# A helical minibinder against bacterial polynucleotide kinase

A phenylalanine in a surface loop marks this site on bacterial polynucleotide kinase. Around it lie a helix bearing a tryptophan and a scattering of acidic and basic side chains. The binder is a helical protein of 93 residues. All structures and binding effects described here come from computation, and none is an experimental result.

Target sequence: MNKTIFVDIDGTIFKQKANLSDVFNEDLEILPGVKEAFDSWNWKGYRIIITTGRKESTREATERSLKSAGLFWDHLLMGLDAGGQRIVINDHNPHYPANKTARSFEVGRDEGFGEDLINV

Starting binder sequence: MSRAERVVEEAKEVLRKIPEGVRQDPEFFDRISRMGEEAPSEEDVEELARAKFRRAASLMHMIAEDLEEGREVPEALVDRLEKLLKKARKYLR

Computed backbone of the complex, before any changes:
Amino acid sequence: MNKTIFVDIDGTIFKQKANLSDVFNEDLEILPGVKEAFDSWNWKGYRIIITTGRKESTREATERSLKSAGLFWDHLLMGLDAGGQRIVINDHNPHYPANKTARSFEVGRDEGFGEDLINV
Amino acid sequence: MSRAERVVEEAKEVLRKIPEGVRQDPEFFDRISRMGEEAPSEEDVEELARAKFRRAASLMHMIAEDLEEGREVPEALVDRLEKLLKKARKYLR
Repeated sequence: MNKTIFVDIDGTIFKQKANLSDVFNEDLEILPGVKEAFDSWNWKGYRIIITTGRKESTREATERSLKSAGLFWDHLLMGLDAGGQRIVINDHNPHYPANKTARSFEVGRDEGFGEDLINV
Repeated sequence: MSRAERVVEEAKEVLRKIPEGVRQDPEFFDRISRMGEEAPSEEDVEELARAKFRRAASLMHMIAEDLEEGREVPEALVDRLEKLLKKARKYLR
């Protein structure tokens, strides 16, 4: 079944930077397992929604960094509160009683992705 | 014609052929069986196979938009689309 992935940028896709101006760098360090996960998700046909606390004013630079890393996505949602929880609410489908319809994963900052995220 | 333009034209040709048919995804039946669902209809199998090509179409459109707007297309995106097309061709009849 197709899935929709919600994935953060800083500390998740790219190594967290100490300097806010670093969002304008095109050669940000992509974290381990992230390319593999995007490859797996894309081949499975999953929709990818990138969510970030980066401000809308940095959209062009943010998209350039993601594209330069070889990543692509369906939607980029910017301006979310930094440090805020990301909460997903979805309904249970009685036709698929064993299927979880809302899942969450918390990765350590700058640790990248393991097999559980690559193969989701 | 640039490399990006050539790969976009190739993508259009590959994606146009999807309505003619796609090979069945053998892992689809295993996933449905583990969920305890009824056997899928031919329409369900075809829709799931088409979902695998949706990502190539999304990337093609992203690259095409950059080209139309006069923006430089990162080689990494062109490489990615080319790889997706090689995989997609394996599923054409």

The binder initially meets the site with helix 3, helix 4 and the loop between them. Its L59, M62, R80 and L84 surround the phenylalanine, target F72. Mutations are always in the binder, and each design is made from, and compared with, the best design so far.

## The charged rim and helix 4

For the R54K, D66K variant, predicted affinity declines sharply, and no reliable bound arrangement emerges. In the starting complex, R54 on helix 3 forms a salt bridge with target D74 and a hydrogen bond to the target G45 backbone, while D66 pairs with target K67. Lysine at 66 would turn that attraction into repulsion, a plausible cause, although the mutations are not tested separately.

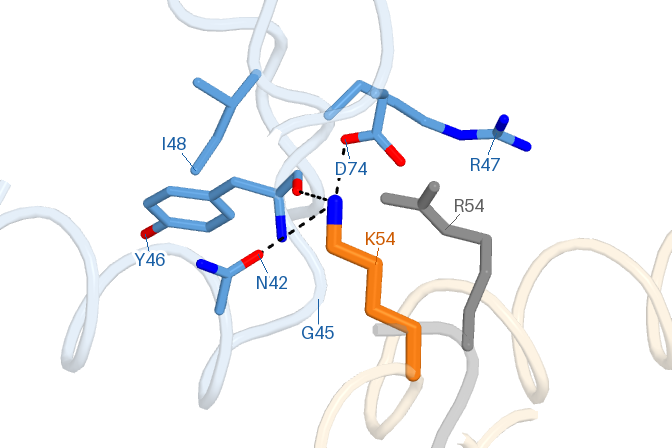
R54K near target G45, R47 and D74, with the old side chain in gray, the new one in orange and target residues in blue. Each close-up shows one of several predicted models, with close polar atoms joined by dashes; the text follows the consensus of the predictions, so the two can differ.

A88M registers as tighter in the prediction and is carried forward. Neither alanine nor methionine at this helix 4 position makes lasting contact with the target. Binder A51 now rests against target G45, which may reflect a small shift in seating, but the contacts offer no direct explanation.

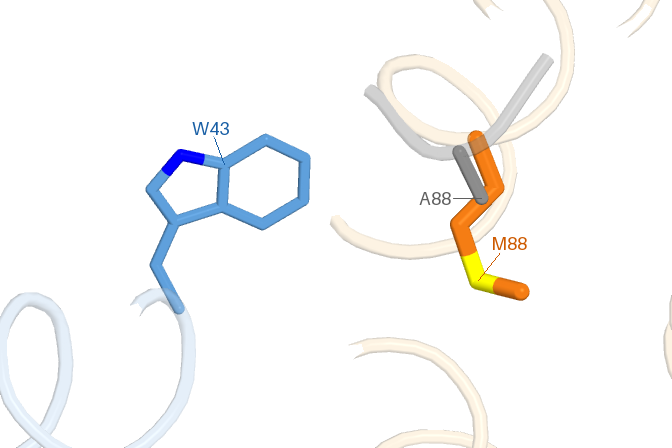
A88M and target W43.

E38R with R80S is predicted to improve binding, and both are kept. Loop position 38 stays clear of the target. On helix 4, R80 gives up its salt bridge to target D39 and its packing on target F72, while serine hydrogen-bonds to target K35 and the G70 backbone. A short polar residue may let the helix sit closer, though its contribution is not isolated.

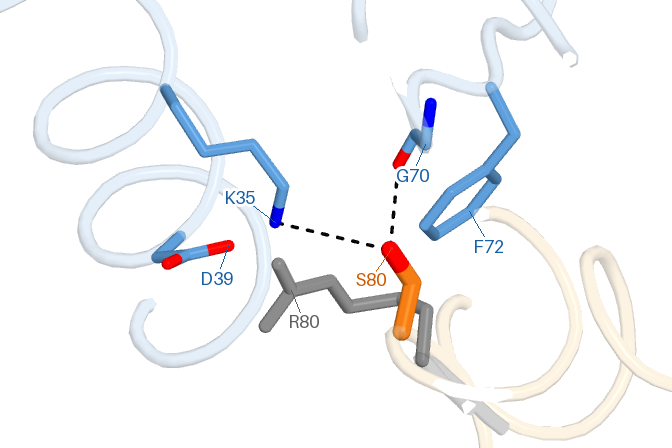
R80S among target K35, D39, G70 and F72.

The K52I, L77D variant is expected to bind far less strongly, and the model cannot place it with confidence. Isoleucine cannot reproduce the hydrogen bond from K52, on helix 3, to the target W43 backbone. Aspartate replaces a helix 4 leucine that lies against target K67. Although opposite in charge to that lysine, it probably makes a poor partner for its hydrocarbon stem. Either change could be responsible.

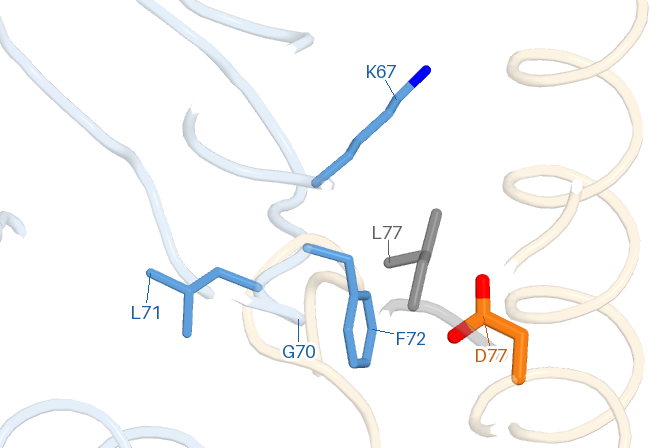
L77D superimposed on the earlier design's pose, near target K67, G70, L71 and F72.

## The surface around target F72

When R55Y with K83N is set against the best design so far, the predicted advantage lies with the existing design. Tyrosine on helix 3 still touches target N42 and F72 and hydrogen-bonds to target D39, but lacks the arginine's links to target D74 and the Y46 backbone. On helix 4, N83 loses the lysine's salt bridge to target D39. Binder R54 also slips from target G45 and R47, suggesting that helix 3 is displaced.

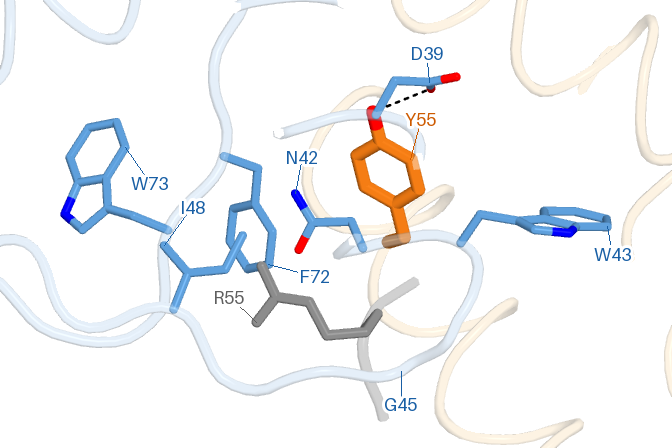
R55Y among target D39, N42, G45 and F72.

After S58N and A76W, the modelled binder holds the target far more loosely and has no dependable pose. S58 on helix 3 only grazes target W73 and D74, and A76 on helix 4 skims target residues 67 to 70. Such light contact need not mean spare room, and the larger replacements, especially tryptophan, may prop the surfaces apart.

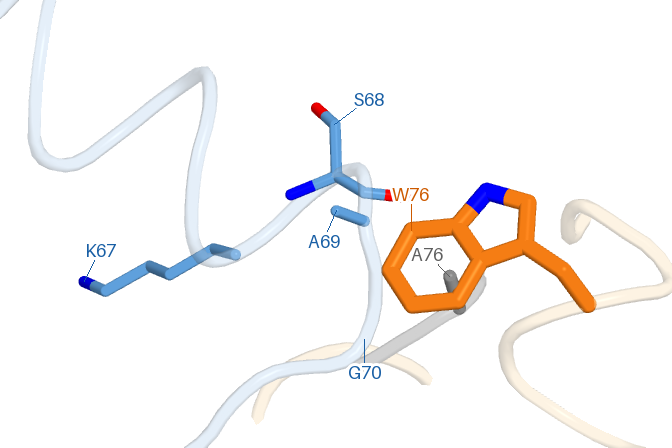
A76W beside target K67, S68, A69 and G70.

For the L77Q, S80D variant, computed affinity falls steeply, leaving the placement uncertain. Glutamine makes the leucine's contact site on target K67 polar. Aspartate lacks the hydroxyl with which S80 can donate a hydrogen bond to the target G70 backbone, and brings negative charge near target D39. Both could hurt, and their effects cannot be separated.

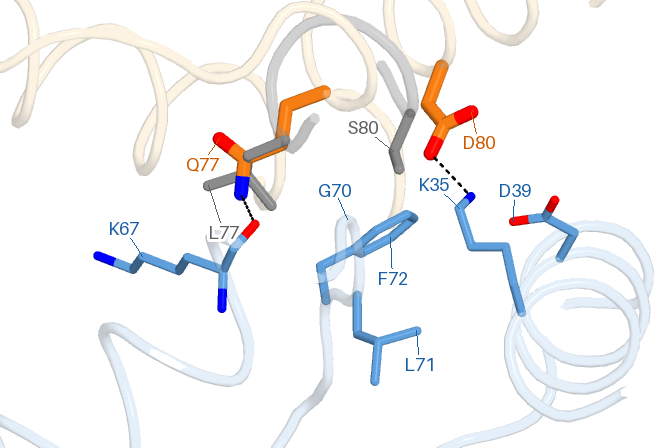
S80D and L77Q near target K35, D39, K67, G70 and F72.

L59Y with D66E, both on helix 3, registers as much looser in the prediction. Locally the contacts look attractive: tyrosine keeps the packing on target F72 and adds a hydrogen bond to target N42, while glutamate pairs with target R64 and K67. However, binder L84 leaves target F72, and hydrogen bonds from binder R54 to target G45 and binder E72 to target R64 disappear. The longer side chains may gain their contacts at the expense of overall fit.

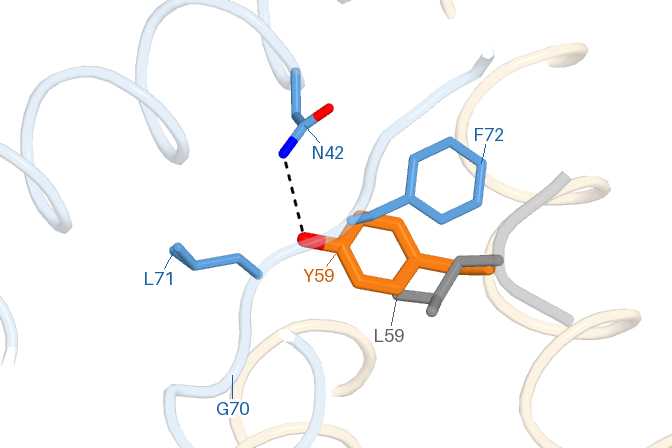
L59Y among target N42, G70, L71 and F72.

## The outer loop and the flanks of helix 4

R38V has no appreciable predicted effect on binding and is not retained. Neither residue engages the target steadily. This loop position apparently needs no positive charge, which hints, without proving, that R80S mattered more in the earlier pair.

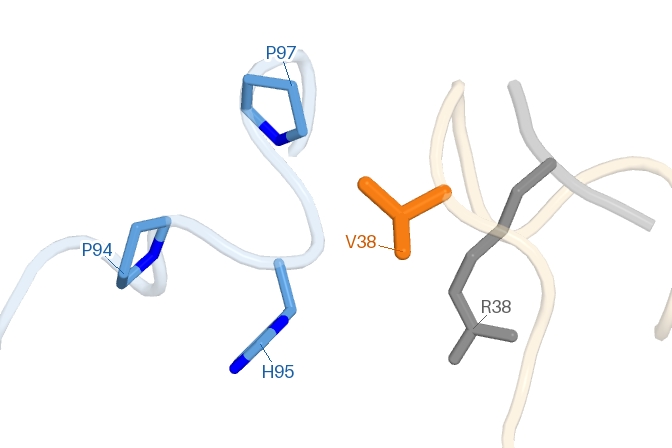
R38V, with the previous binder superimposed on the new pose, near target P94, H95 and P97.

The P74G, K87F variant is expected to bind much less strongly, with no convincing docked structure. P74, in the loop before helix 4, rests on target K67 and S68, and glycine removes both its contact surface and its rigidity. Further along, K87 lies against target W43. Phenylalanine could in principle stack there, but it either fits poorly or cannot offset the loss of proline.

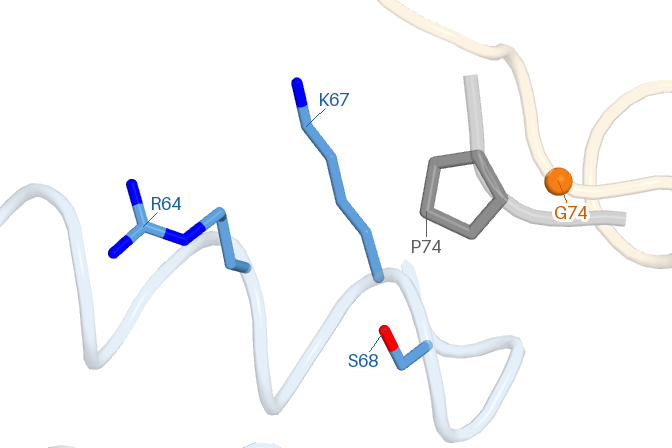
P74G near target R64, K67 and S68.

## Helix 3 and its neighbors

Between R55P and the best design so far, the predicted advantage goes to the variant, which is carried forward. Proline retains packing on target N42, G45 and F72 but gives up the arginine's hydrogen bonds and its salt bridge to target D74. Meanwhile, binder F53 reaches target W43, and binder R54 bonds to the target Y46 backbone. Proline often disrupts helices, but here its compact ring may allow a closer approach that outweighs the lost polar contacts.

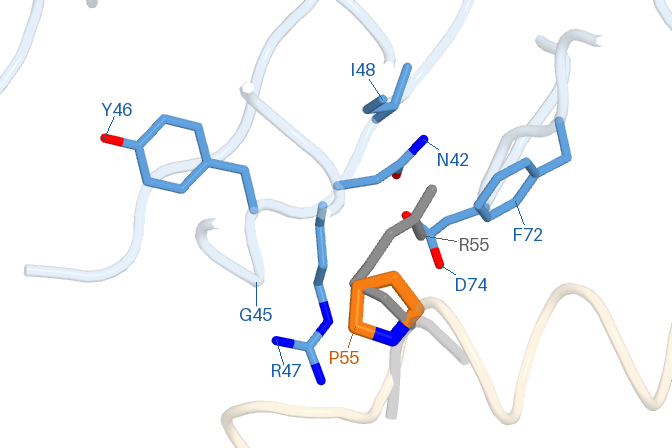
R55P among target N42, G45, Y46, F72 and D74.

After M35L and L59A, the modelled binder holds the target more tightly, and both mutations stay. Position 35, on helix 2, has no sustained target contact. Alanine at 59 still touches target F72, which now also meets binder L77 and S80, though it loses binder P55. Binder L84 gains contact with target W43. Trimming residue 59 plausibly lets helix 4 settle in, but M35L could contribute indirectly.

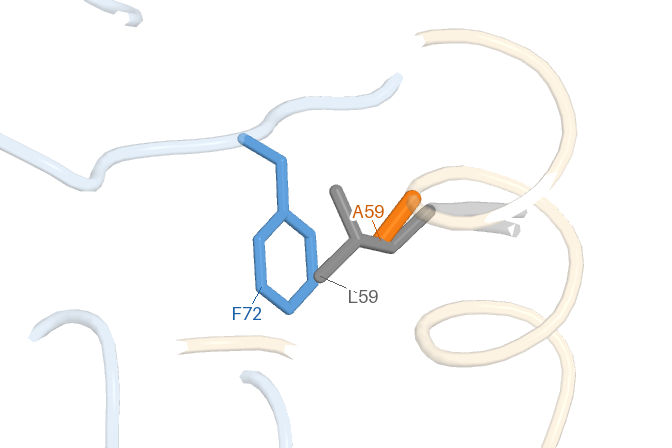
L59A against target F72.

For the K52R variant, predicted affinity holds steady, so the mutation is set aside. Arginine preserves the lysine's hydrogen bond to the target W43 backbone and adds packing on target K44. Either long, basic side chain seems able to serve.

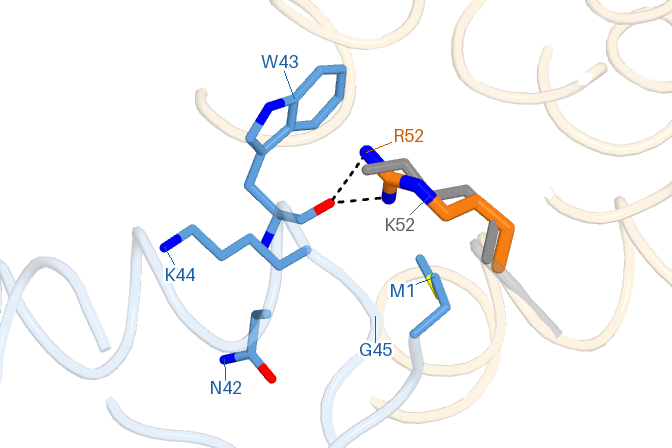
K52R near target W43, K44 and G45.

The combination of L48Y, K52R and S58V, all on helix 3, registers as tighter in the prediction and is adopted. R52 keeps the backbone hydrogen bond and lies along target W43 and K44. Y48 makes no stable target contact, and V58 only brushes target F72, W73 and D74. Since K52R alone is neutral, the gain presumably involves the other mutations, perhaps in combination with it, but the contacts do not show how.

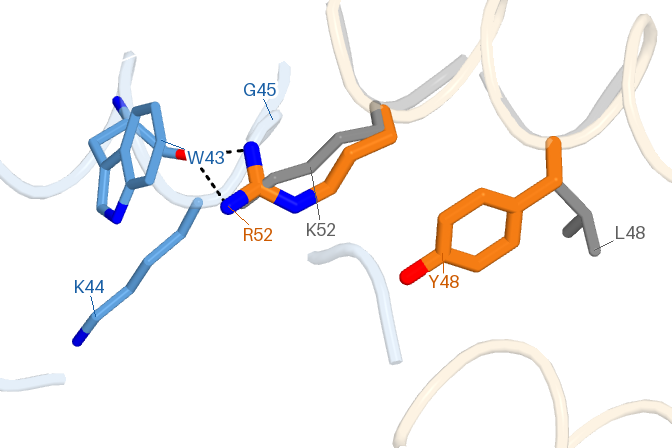
K52R and L48Y near target W43, K44 and G45.

R54S leaves predicted binding essentially unchanged, and arginine is retained. Serine forfeits the salt bridge to target D74 and the hydrogen bonds to the target G45 and Y46 backbone, but also removes a positive charge beside target R47. New contacts, including binder Y48 on target M1 and a bond from the binder A51 backbone to target R47, may compensate. Despite its many interactions, R54 appears replaceable.

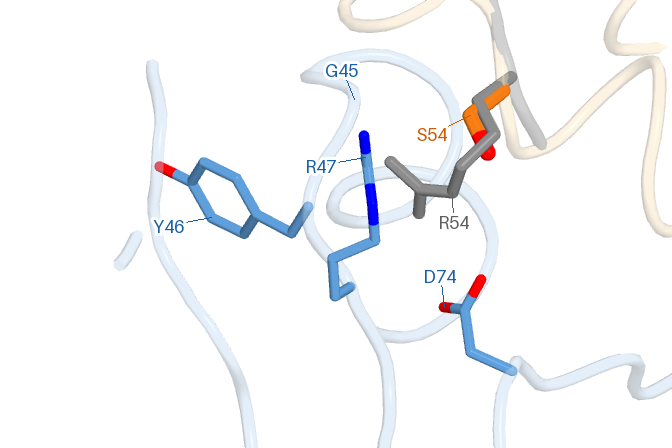
R54S near target G45, Y46, R47 and D74.

The R54Q, P55F variant is expected to bind far less strongly, and its position on the target is unresolved. Glutamine removes the salt bridge to target D74, while phenylalanine puts a large ring where proline fits against target N42 and G45. Because serine is tolerated at 54, crowding at 55 is the likelier cause, consistent with the earlier tyrosine design.

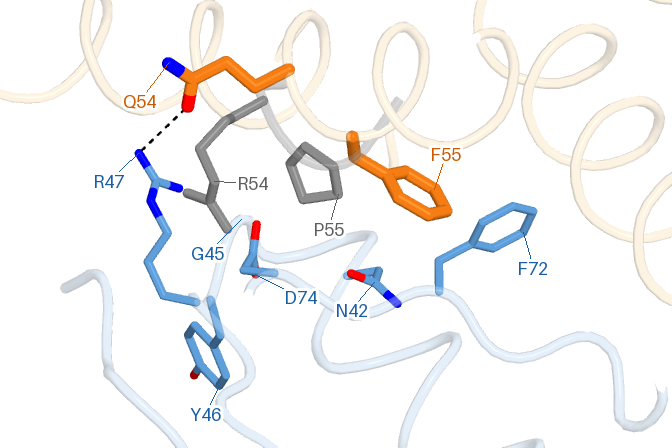
R54Q and P55F near target N42, G45, R47, F72 and D74.

When P55R, V58N and A76N are together compared with the best design so far, the existing design has a large predicted advantage. R55 regains its bonds to target N42, Y46 and D74, N58 hydrogen-bonds to target D74, and N76 bonds to the target S68 backbone. Yet binder F53 loses target W43 and binder R54 loses target Y46, reversing gains that came with proline. The added polar contacts may not repay the cost of shedding water and shifting the helix.

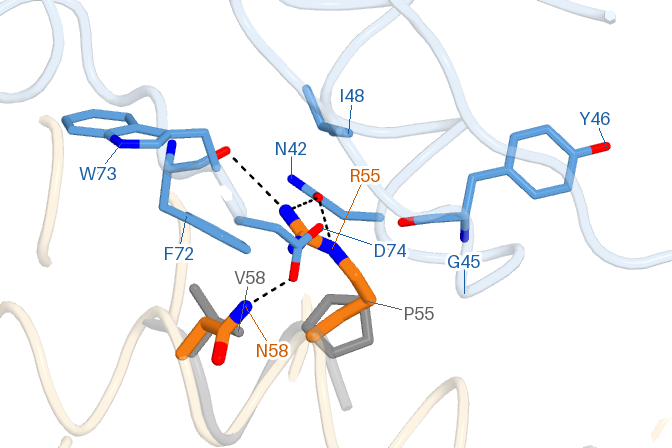
P55R and V58N among target N42, G45, Y46, F72 and D74.

## Small side chains facing the target backbone

After A51V, the modelled binder holds the target about as tightly as before, and alanine stays. Both residues make only glancing contact with target N2 and G45, so this edge of helix 3 seems to accept a little more bulk without rewarding it.

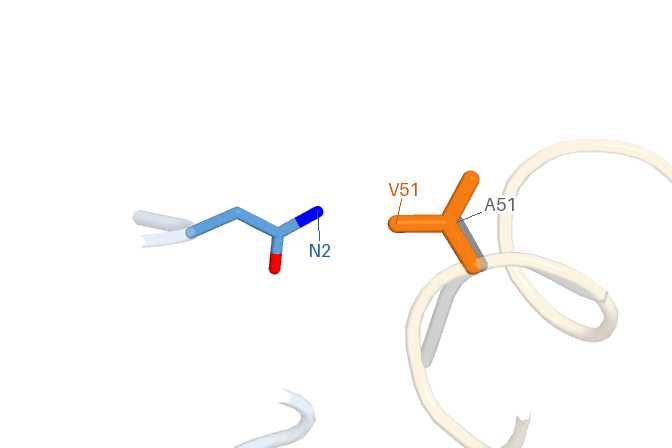
A51V beside target N2.

For the S80W variant, predicted affinity drops sharply and no trustworthy pose remains. Serine hydrogen-bonds to target K35 and the G70 backbone while fitting against target F72. A rigid indole probably cannot occupy that space or reproduce those bonds, whereas the original arginine, though long, could bend.

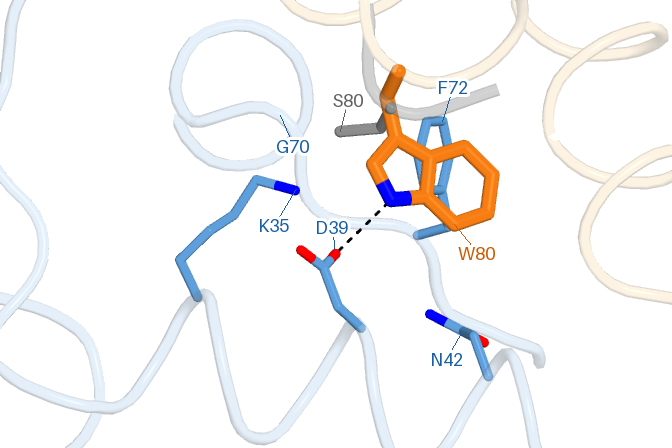
S80W among target K35, D39, G70 and F72.

## What the site favors

The best design overall carries M35L, E38R, L48Y, K52R, R55P, S58V, L59A, R80S and A88M. It is predicted to bind far better than the starting design, with a confidently modelled interface.

Final binder sequence: MSRAERVVEEAKEVLRKIPEGVRQDPEFFDRISRLGERAPSEEDVEEYARARFRPAAVAMHMIAEDLEEGREVPEALVDSLEKLLKKMRKYLR

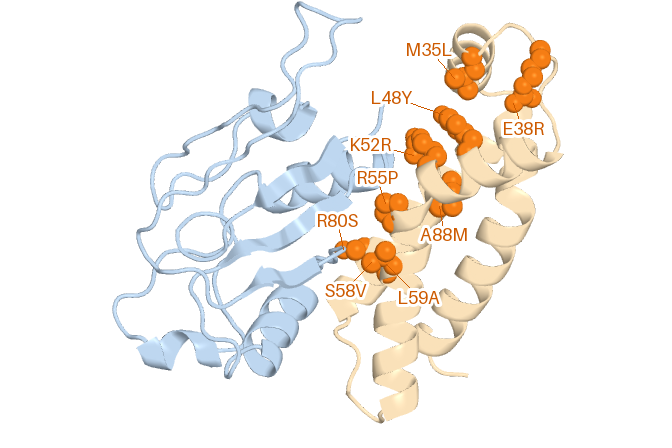
The final complex, with the target in pale blue, the binder in pale orange and side chains that differ from the start as orange spheres.

The predictions favor a close fit around two aromatic residues of the target. Target F72 is enclosed by binder A59, M62, L77 and S80, and target W43 by binder R52, F53, L84, K87 and Y91. Compact side chains suit the center: proline at 55, alanine at 59 and serine at 80. Only the proline's benefit is shown by a single mutation.

At the rim, the favored designs keep a long basic residue at 52 for the target W43 backbone, D66 opposite target R64 and K67, and K83 opposite target D39. P74 and L77 supply nonpolar surface against target K67. Binder positions 38, 51 and 54 tolerate the individual substitutions tried.

The predictions disfavor tryptophan at 80. They also disfavor designs with aromatic residues at 55, 59, 76 or 87, polar residues at 77, asparagine at 58, aspartate at 80, glycine at 74 or lysine at 66, although these all appear alongside other mutations. Across the site, extra hydrogen bonds and salt bridges appear less valuable than side chains that let both helices lie close to the target.